Reading a minibinder's interface with a DUF3244 protein

A leucine near the end of the target's chain sits in the middle of this site, on a strand that both of the binder's contacting helices reach. The target is a bacterial DUF3244 domain-containing protein, and the binder is an 88-residue helical minibinder. All structures and binding effects here are model predictions, and none should be taken as an experimental finding.

Target: MKKLFTILMLSFVMFAGSNIIKAQSCDMLYFCVKYDGKEVDCADRFTTGKITVMAKLSKPVYFTKVTVQADKYNPREGKFEYYKDYEFDTDSDMTYIYFKDIEFNDKGIYRVFLLDPEKNTITSALVEITN

Starting binder: EEEEEEEEAVERLLSFGSAEDLLRAVLRLQRRLLRRAEKASESIIQLYQEVQYFVFEYVDSGGKDSEAREALAEAFKKFAAAFAAASQ

Folding the sequences together gives this model.
């Protein structure tokens, strides 16, 4: 308890101007019907089919390969289960990326991750399929 | 005021509701954020990402992680307050 309090006090003093911390977790993942030079019909609910996953990152993606993974919520078991993933090539300097042809064939609530090559989460979002 | 109603709804859901109801509540917050994404500050986005992180931790524990539950409730309150203030 003393060590945690001391660390907090030191961090506050060390970062007095950092009350406005540029967080790496302010990346956004979201969903649109498609991207054709612009986002088309972005939403949080879709019928079954293929959609586009958009990423708007606060810093360059850095990696040249990423994974978009969807887990489906199983209400009977009360947890998320792996559903599908997709690998994409990226340029390391990208901050605004679209991932097309992400397919959902079953209704439900999904969480979607953007993962680095070591499967660490870059960002995530929820989407619902209502068909 | 809508934000306060959502805070109370989340507290009730964490006490009585299913994980599915909780996920739908988080989806509604995400929807509100996306509608204002161009105007959303980095701090509001960061607070939402905390909500999402803790709801995933809570659900992944089968609703058994009481620390994740408390962190989720706190993150939800912080997000709702910040989002309402920015809407003024």

That leucine is the target's L126. The binder lays helices 2 and 3 across it and the surrounding strands. Each mutant is built on the best design so far, the incumbent, and compared with it. Changes always refer to the binder.

The first mutant is R24M+D60E. R24, on helix 2, rests on target I109 and forms a salt bridge with E128, while D60, on helix 3, pairs with target R111. With these changes in place, the target is predicted to be engaged less well than by the incumbent. Methionine touches both of the arginine's partners but has no charge to offer. E60 keeps its salt bridge, yet binder F56 loses target F113, so the longer acid may disturb nearby packing. The starting design stays.

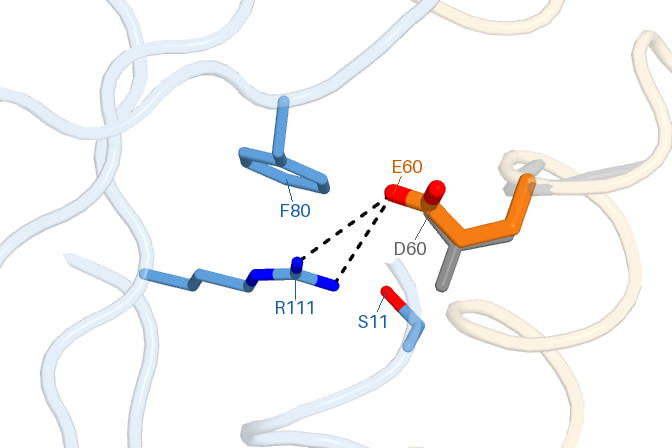
D60E near target F80 and R111, with the old binder laid onto the new pose, the old side chain gray, the new one orange and target residues blue. In every panel, a dashed line is a polar contact in that particular model; the text counts only contacts that most of the models share.

Next is I45H+F56I, both on helix 3. I45 lies against target C26 and M28, and F56 against target F80, R111, F113 and L126. If this pair is engineered into the binder, the target is expected to find it a looser partner. H45 keeps only M28 and I56 only R111, while binder Q30 lets go of L126. A branched side chain probably cannot span the patch that the ring covers, although the histidine may also cost something.

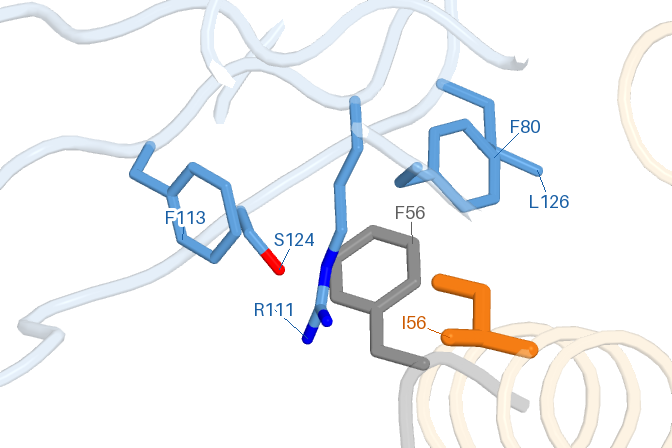
F56I with target F80, R111, F113 and L126.

In Q52M+V59A, the old glutamine hydrogen-bonds to target S124 and the backbone of A125, and the old valine sits against target Y73 and F80. Here the changes lower predicted binding. The pose shifts: M52 lies on L126 without those hydrogen bonds, and A59 gives up F80 while its backbone bonds to Y73. The smaller side chain may let helix 3 settle differently, but the two effects cannot be separated.

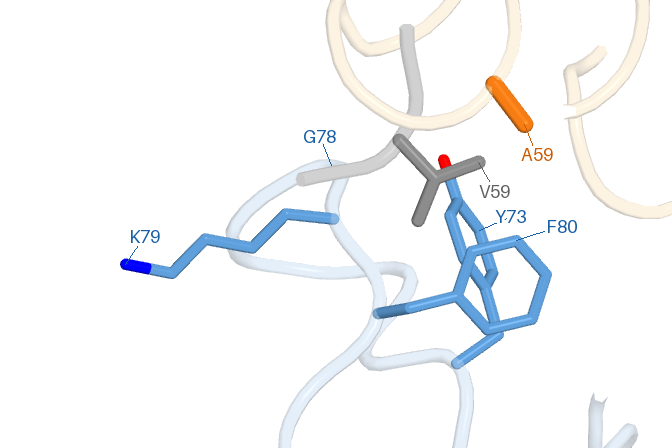
V59A with target Y73, G78 and F80.

R24K+D60E returns to the binder's salt bridges with target E128 and R111. With it in place, modelled engagement is worse than the incumbent's. K24 touches I109 but no longer pairs with E128. E60 still pairs with R111, and binder F56 again loses F113. Both mutants carrying D60E also lose the E128 bridge, so either could be responsible.

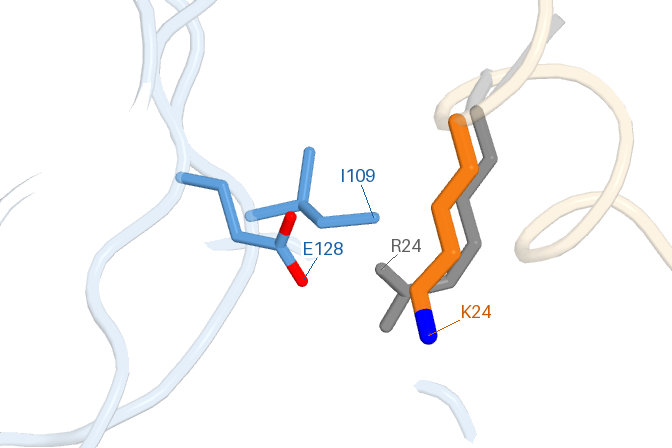
R24K with target I109 and E128.

L34H+A37R lies farther along helix 2, where L34 touches target Y30 and A37 has no steady partner. If it is built into the binder, the target should find a tighter partner, according to the prediction. H34 packs among target M28, Y30 and D44, hydrogen-bonding to D44 and the backbone of L29. R37 reaches across target M28, Y30 and C42 to a salt bridge with E39, and binder Q30 gains a bond to D44. This patch mixes greasy surface with acids, which plausibly suits side chains that both pack and donate hydrogen bonds. The pair shares the credit and is carried forward in the new incumbent.

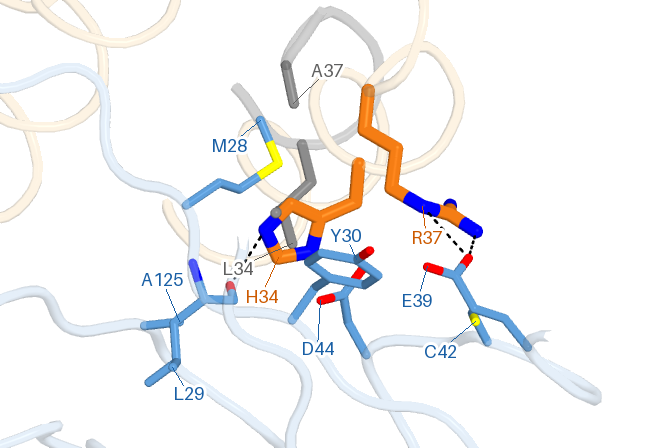
L34H+A37R with target M28, L29, Y30, E39, C42 and D44.

The next mutant is L23K+E38F+I45V. On helix 2, L23 nestles against target Y73, F80 and I109, and E38 only grazes target K56; I45 covers target C26 and M28. Here predicted binding falls sharply. K23 and V45 keep their predecessors' partners, and F38 adds packing on target E39, K56 and Y96. The contacts alone do not explain the drop, but a lysine among hydrophobic groups would pay heavily for shedding its water.

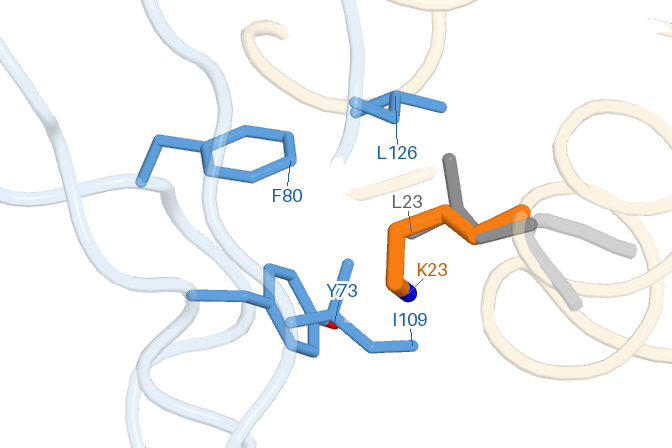
L23K with target Y73, F80, I109 and L126.

E20Y+Q52F replaces a helix 2 glutamate that touches target Y73 and the glutamine bonded to target S124 and A125. With both rings in place, the target is predicted to be held less well. Y20 spreads onto Y73 and I109, and F52 lies on A125 and L126 without hydrogen bonds. Added hydrophobic surface does not pay here, perhaps because the rings fit awkwardly.

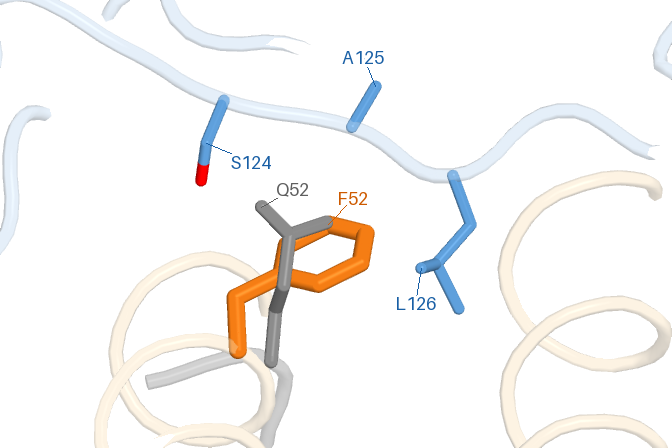
Q52F with target S124, A125 and L126.

Q30R+R31K+H34Y alters the middle of helix 2. Q30 bonds to target D44 and the backbone of L126, R31 brushes D44, and H34 bonds to D44 and the backbone of target L29. If these changes go in, the target is predicted to find a looser partner. R30 bonds to the L29 and L126 backbones, K31 rests on D44, and Y34 bonds to the backbone of target C42. None hydrogen-bonds to D44, which suggests that the glutamine and histidine suit that acid better than their larger replacements.

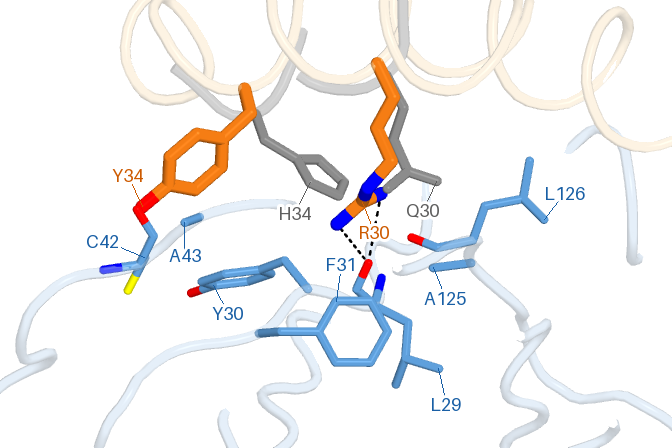
Q30R+H34Y with target L29, Y30, F31, C42 and L126.

In R24V+E42Y, the old arginine meets target I109 and E128, and the old glutamate, on helix 3, touches target C26. Here computed binding holds about steady, and the incumbent stays. V24 scarcely reaches I109, while Y42 touches C26 and target S58. Unless the tyrosine compensates, the E128 salt bridge is dispensable, which moves suspicion for the earlier losses toward D60E.

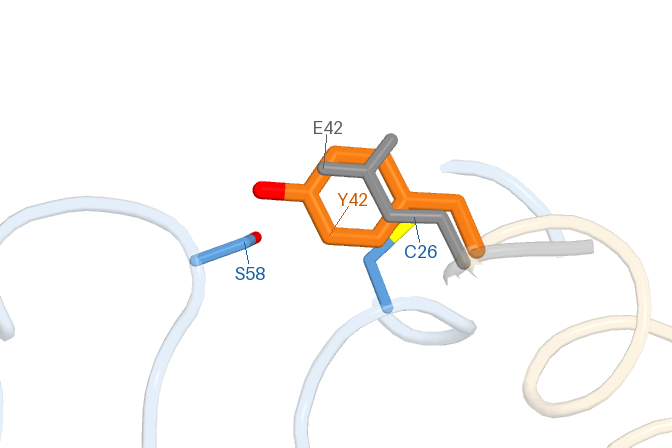
E42Y with target C26 and S58.

E20M+Q30S+Y53Q changes the contact with target Y73, the glutamine linking target D44 and L126, and a helix 3 tyrosine resting on target K22. With these in place, predicted engagement is poorer than the incumbent's. M20 touches Y73 and I109, but S30 and Q53 have no steady partners, and binder H34 loses its hydrogen bonds to L29 and D44. Serine is probably too short to support that network, though the other changes may contribute.

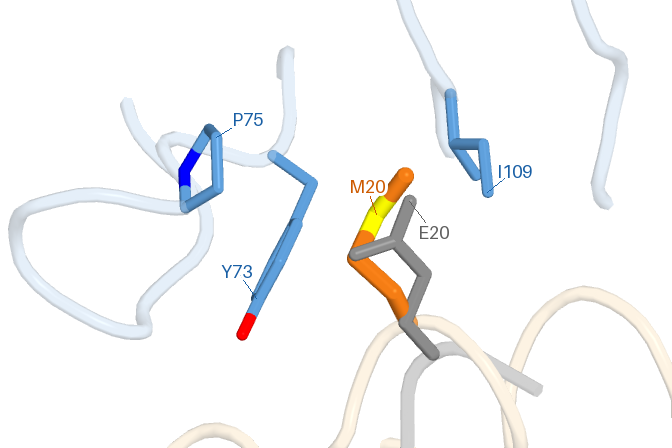
E20M with target Y73, P75 and I109.

A19F+E42D+Q49N touches both ends of the site. A19, on helix 2, barely reaches target Y73; E42 lies on target C26; and Q49, on helix 3, bonds to the backbone of target D27. If the three are introduced, the target is expected to find a tighter partner. F19 packs on Y73 and G78, as binder E20 and V59 leave Y73. D42 keeps C26, and N49 bonds to the backbones of both S25 and D27. The ring likely covers surface that alanine cannot reach, and the shorter amide may match the loop better. No change is isolated, and all three pass into the new incumbent.

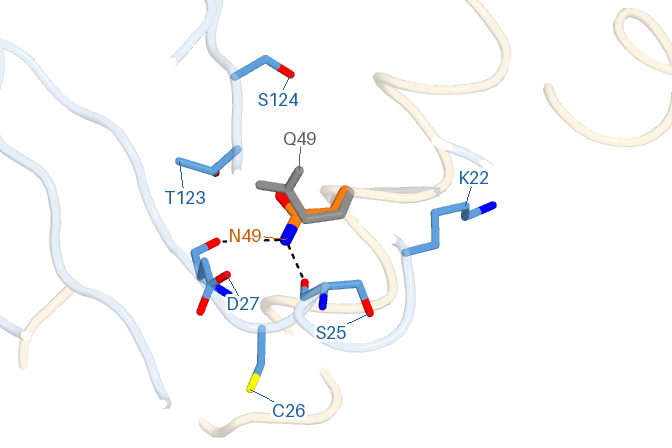
Q49N with target S25, C26 and D27.

In R31S+I45K+Q52L, the old residues respectively skim target D44, cover target C26 and M28, and bond to target S124 and A125. Here predicted binding is about unchanged, and the changes are not kept. S31 hydrogen-bonds to D44, K45 retains both partners, presumably through its carbon chain, and L52 packs on L126. The hydrogen bonds of Q52 thus appear replaceable, at least in this company.

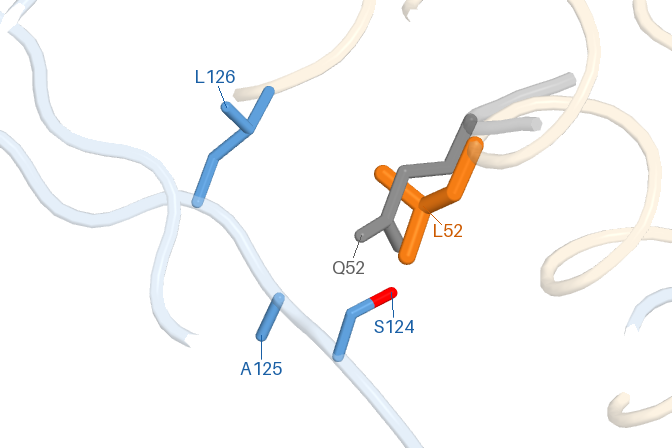
Q52L with target S124, A125 and L126.

Y53T+F56Y alters a tyrosine now only grazing target N19 and K22, and the phenylalanine on target F80, R111, F113 and L126. With it in place, the target is predicted to be engaged about as well as by the incumbent, which stays. T53 just brushes target I21. Y56 gives up F80, keeps the other partners and hydrogen-bonds to S124. Set beside F56I, this suggests that the ring is what matters.

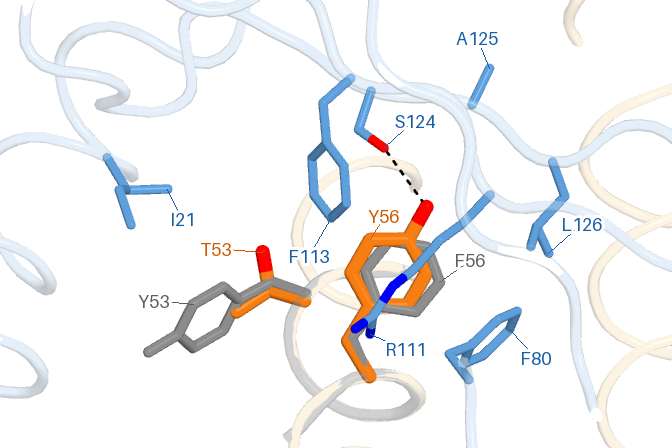
F56Y+Y53T with target I21, F80, R111, F113, S124 and L126.

Next comes L33Y+R37A+Q52E. L33, on helix 2, touches target M28; R37 spans target M28, Y30, C42 and E39; and Q52 bonds to target S124 and A125. If these are engineered in, the target is predicted to find a looser partner. Y33 stays on M28, and E52 keeps the hydrogen bonds while adding a salt bridge with target K22. A37 retains only M28, so losing the arginine's reach is the likeliest cause, though it is not tested alone.

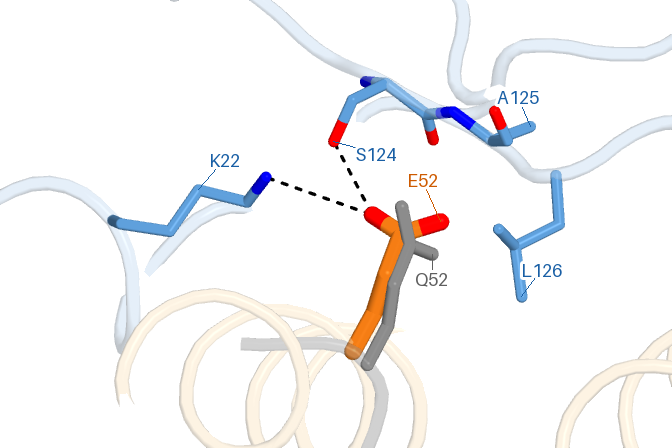
Q52E with target K22, S124 and A125.

L23A+I45V+V59I resizes hydrophobic residues: L23 on target Y73, F80 and I109, I45 on target C26 and M28, and V59 on target F80. Here modelled binding stays roughly level, leaving the incumbent in place. A23 makes only faint contact with I109 and L126, while V45 and I59 keep their partners. Since a small residue at 23 and valine at 45 are tolerated here, the earlier sharp fall more likely came from the lysine's charge or from E38F.

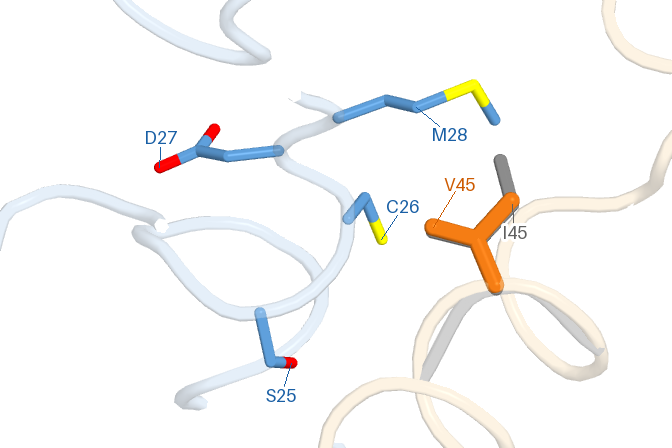
I45V with target C26 and M28, with the old binder laid onto the new pose.

In Y53T+F83M, Y53 lightly touches target N19 and K22, and F83, on helix 4, has no steady target contact. With these changes in place, predicted engagement about matches the incumbent's, and they are not kept. Neither new residue holds a contact, consistent with both lying outside the working interface.

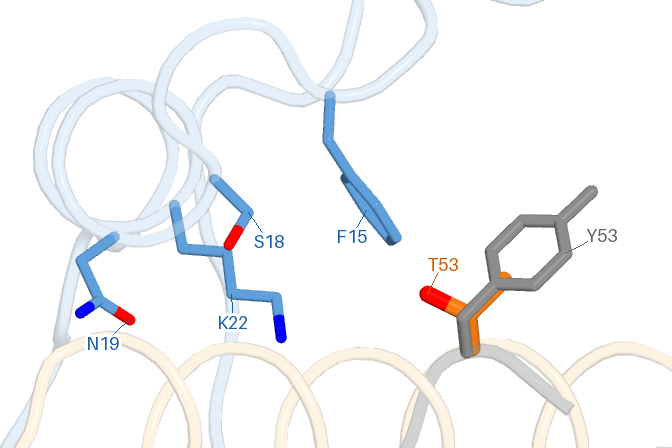
Y53T with target N19 and K22.

The best design is therefore the starting binder with L34H+A37R and A19F+E42D+Q49N. It is predicted to bind better than the start, with a confidently modelled interface.

Final binder: EEEEEEEEAVERLLSFGSFEDLLRAVLRLQRRLHRRREKASDSIIQLYNEVQYFVFEYVDSGGKDSEAREALAEAFKKFAAAFAAASQ

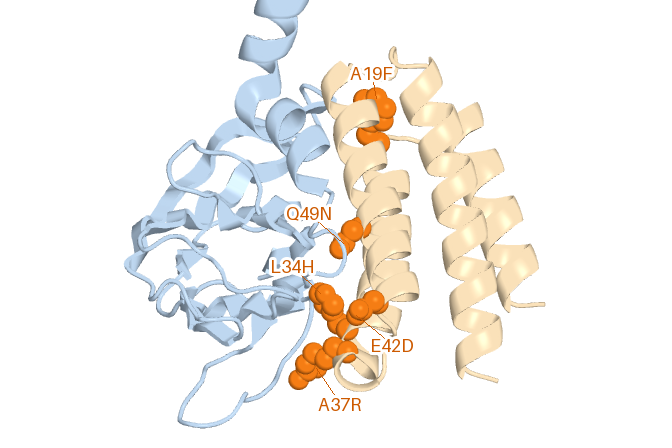
The final complex, with the target pale blue, the binder pale orange and side chains that differ from the start as orange spheres.

What this target wants must be inferred from changes made in groups. On helix 2, the predictions favor glutamine at 30 and histidine at 34, bonding to target D44 and nearby backbone, and arginine at 37, lying across target M28 and Y30 to reach E39. They favor an aromatic ring at 56 against target R111, F113 and L126, valine or isoleucine at 59 against target F80, and aspartate at 60 for R111. At the edges, they favor phenylalanine at 19 on target Y73, together with aspartate at 42 and asparagine at 49 along the target's S25 to D27 loop.

Binder positions 24, 31, 45, 52 and 53 each accept some substitution with little predicted change. The predictions argue against lysine at 23 combined with phenylalanine at 38, and more tentatively against lengthening D60, removing the ring at 56, shrinking R37 or V59, replacing Q30 or H34, or putting large hydrophobic residues at 20.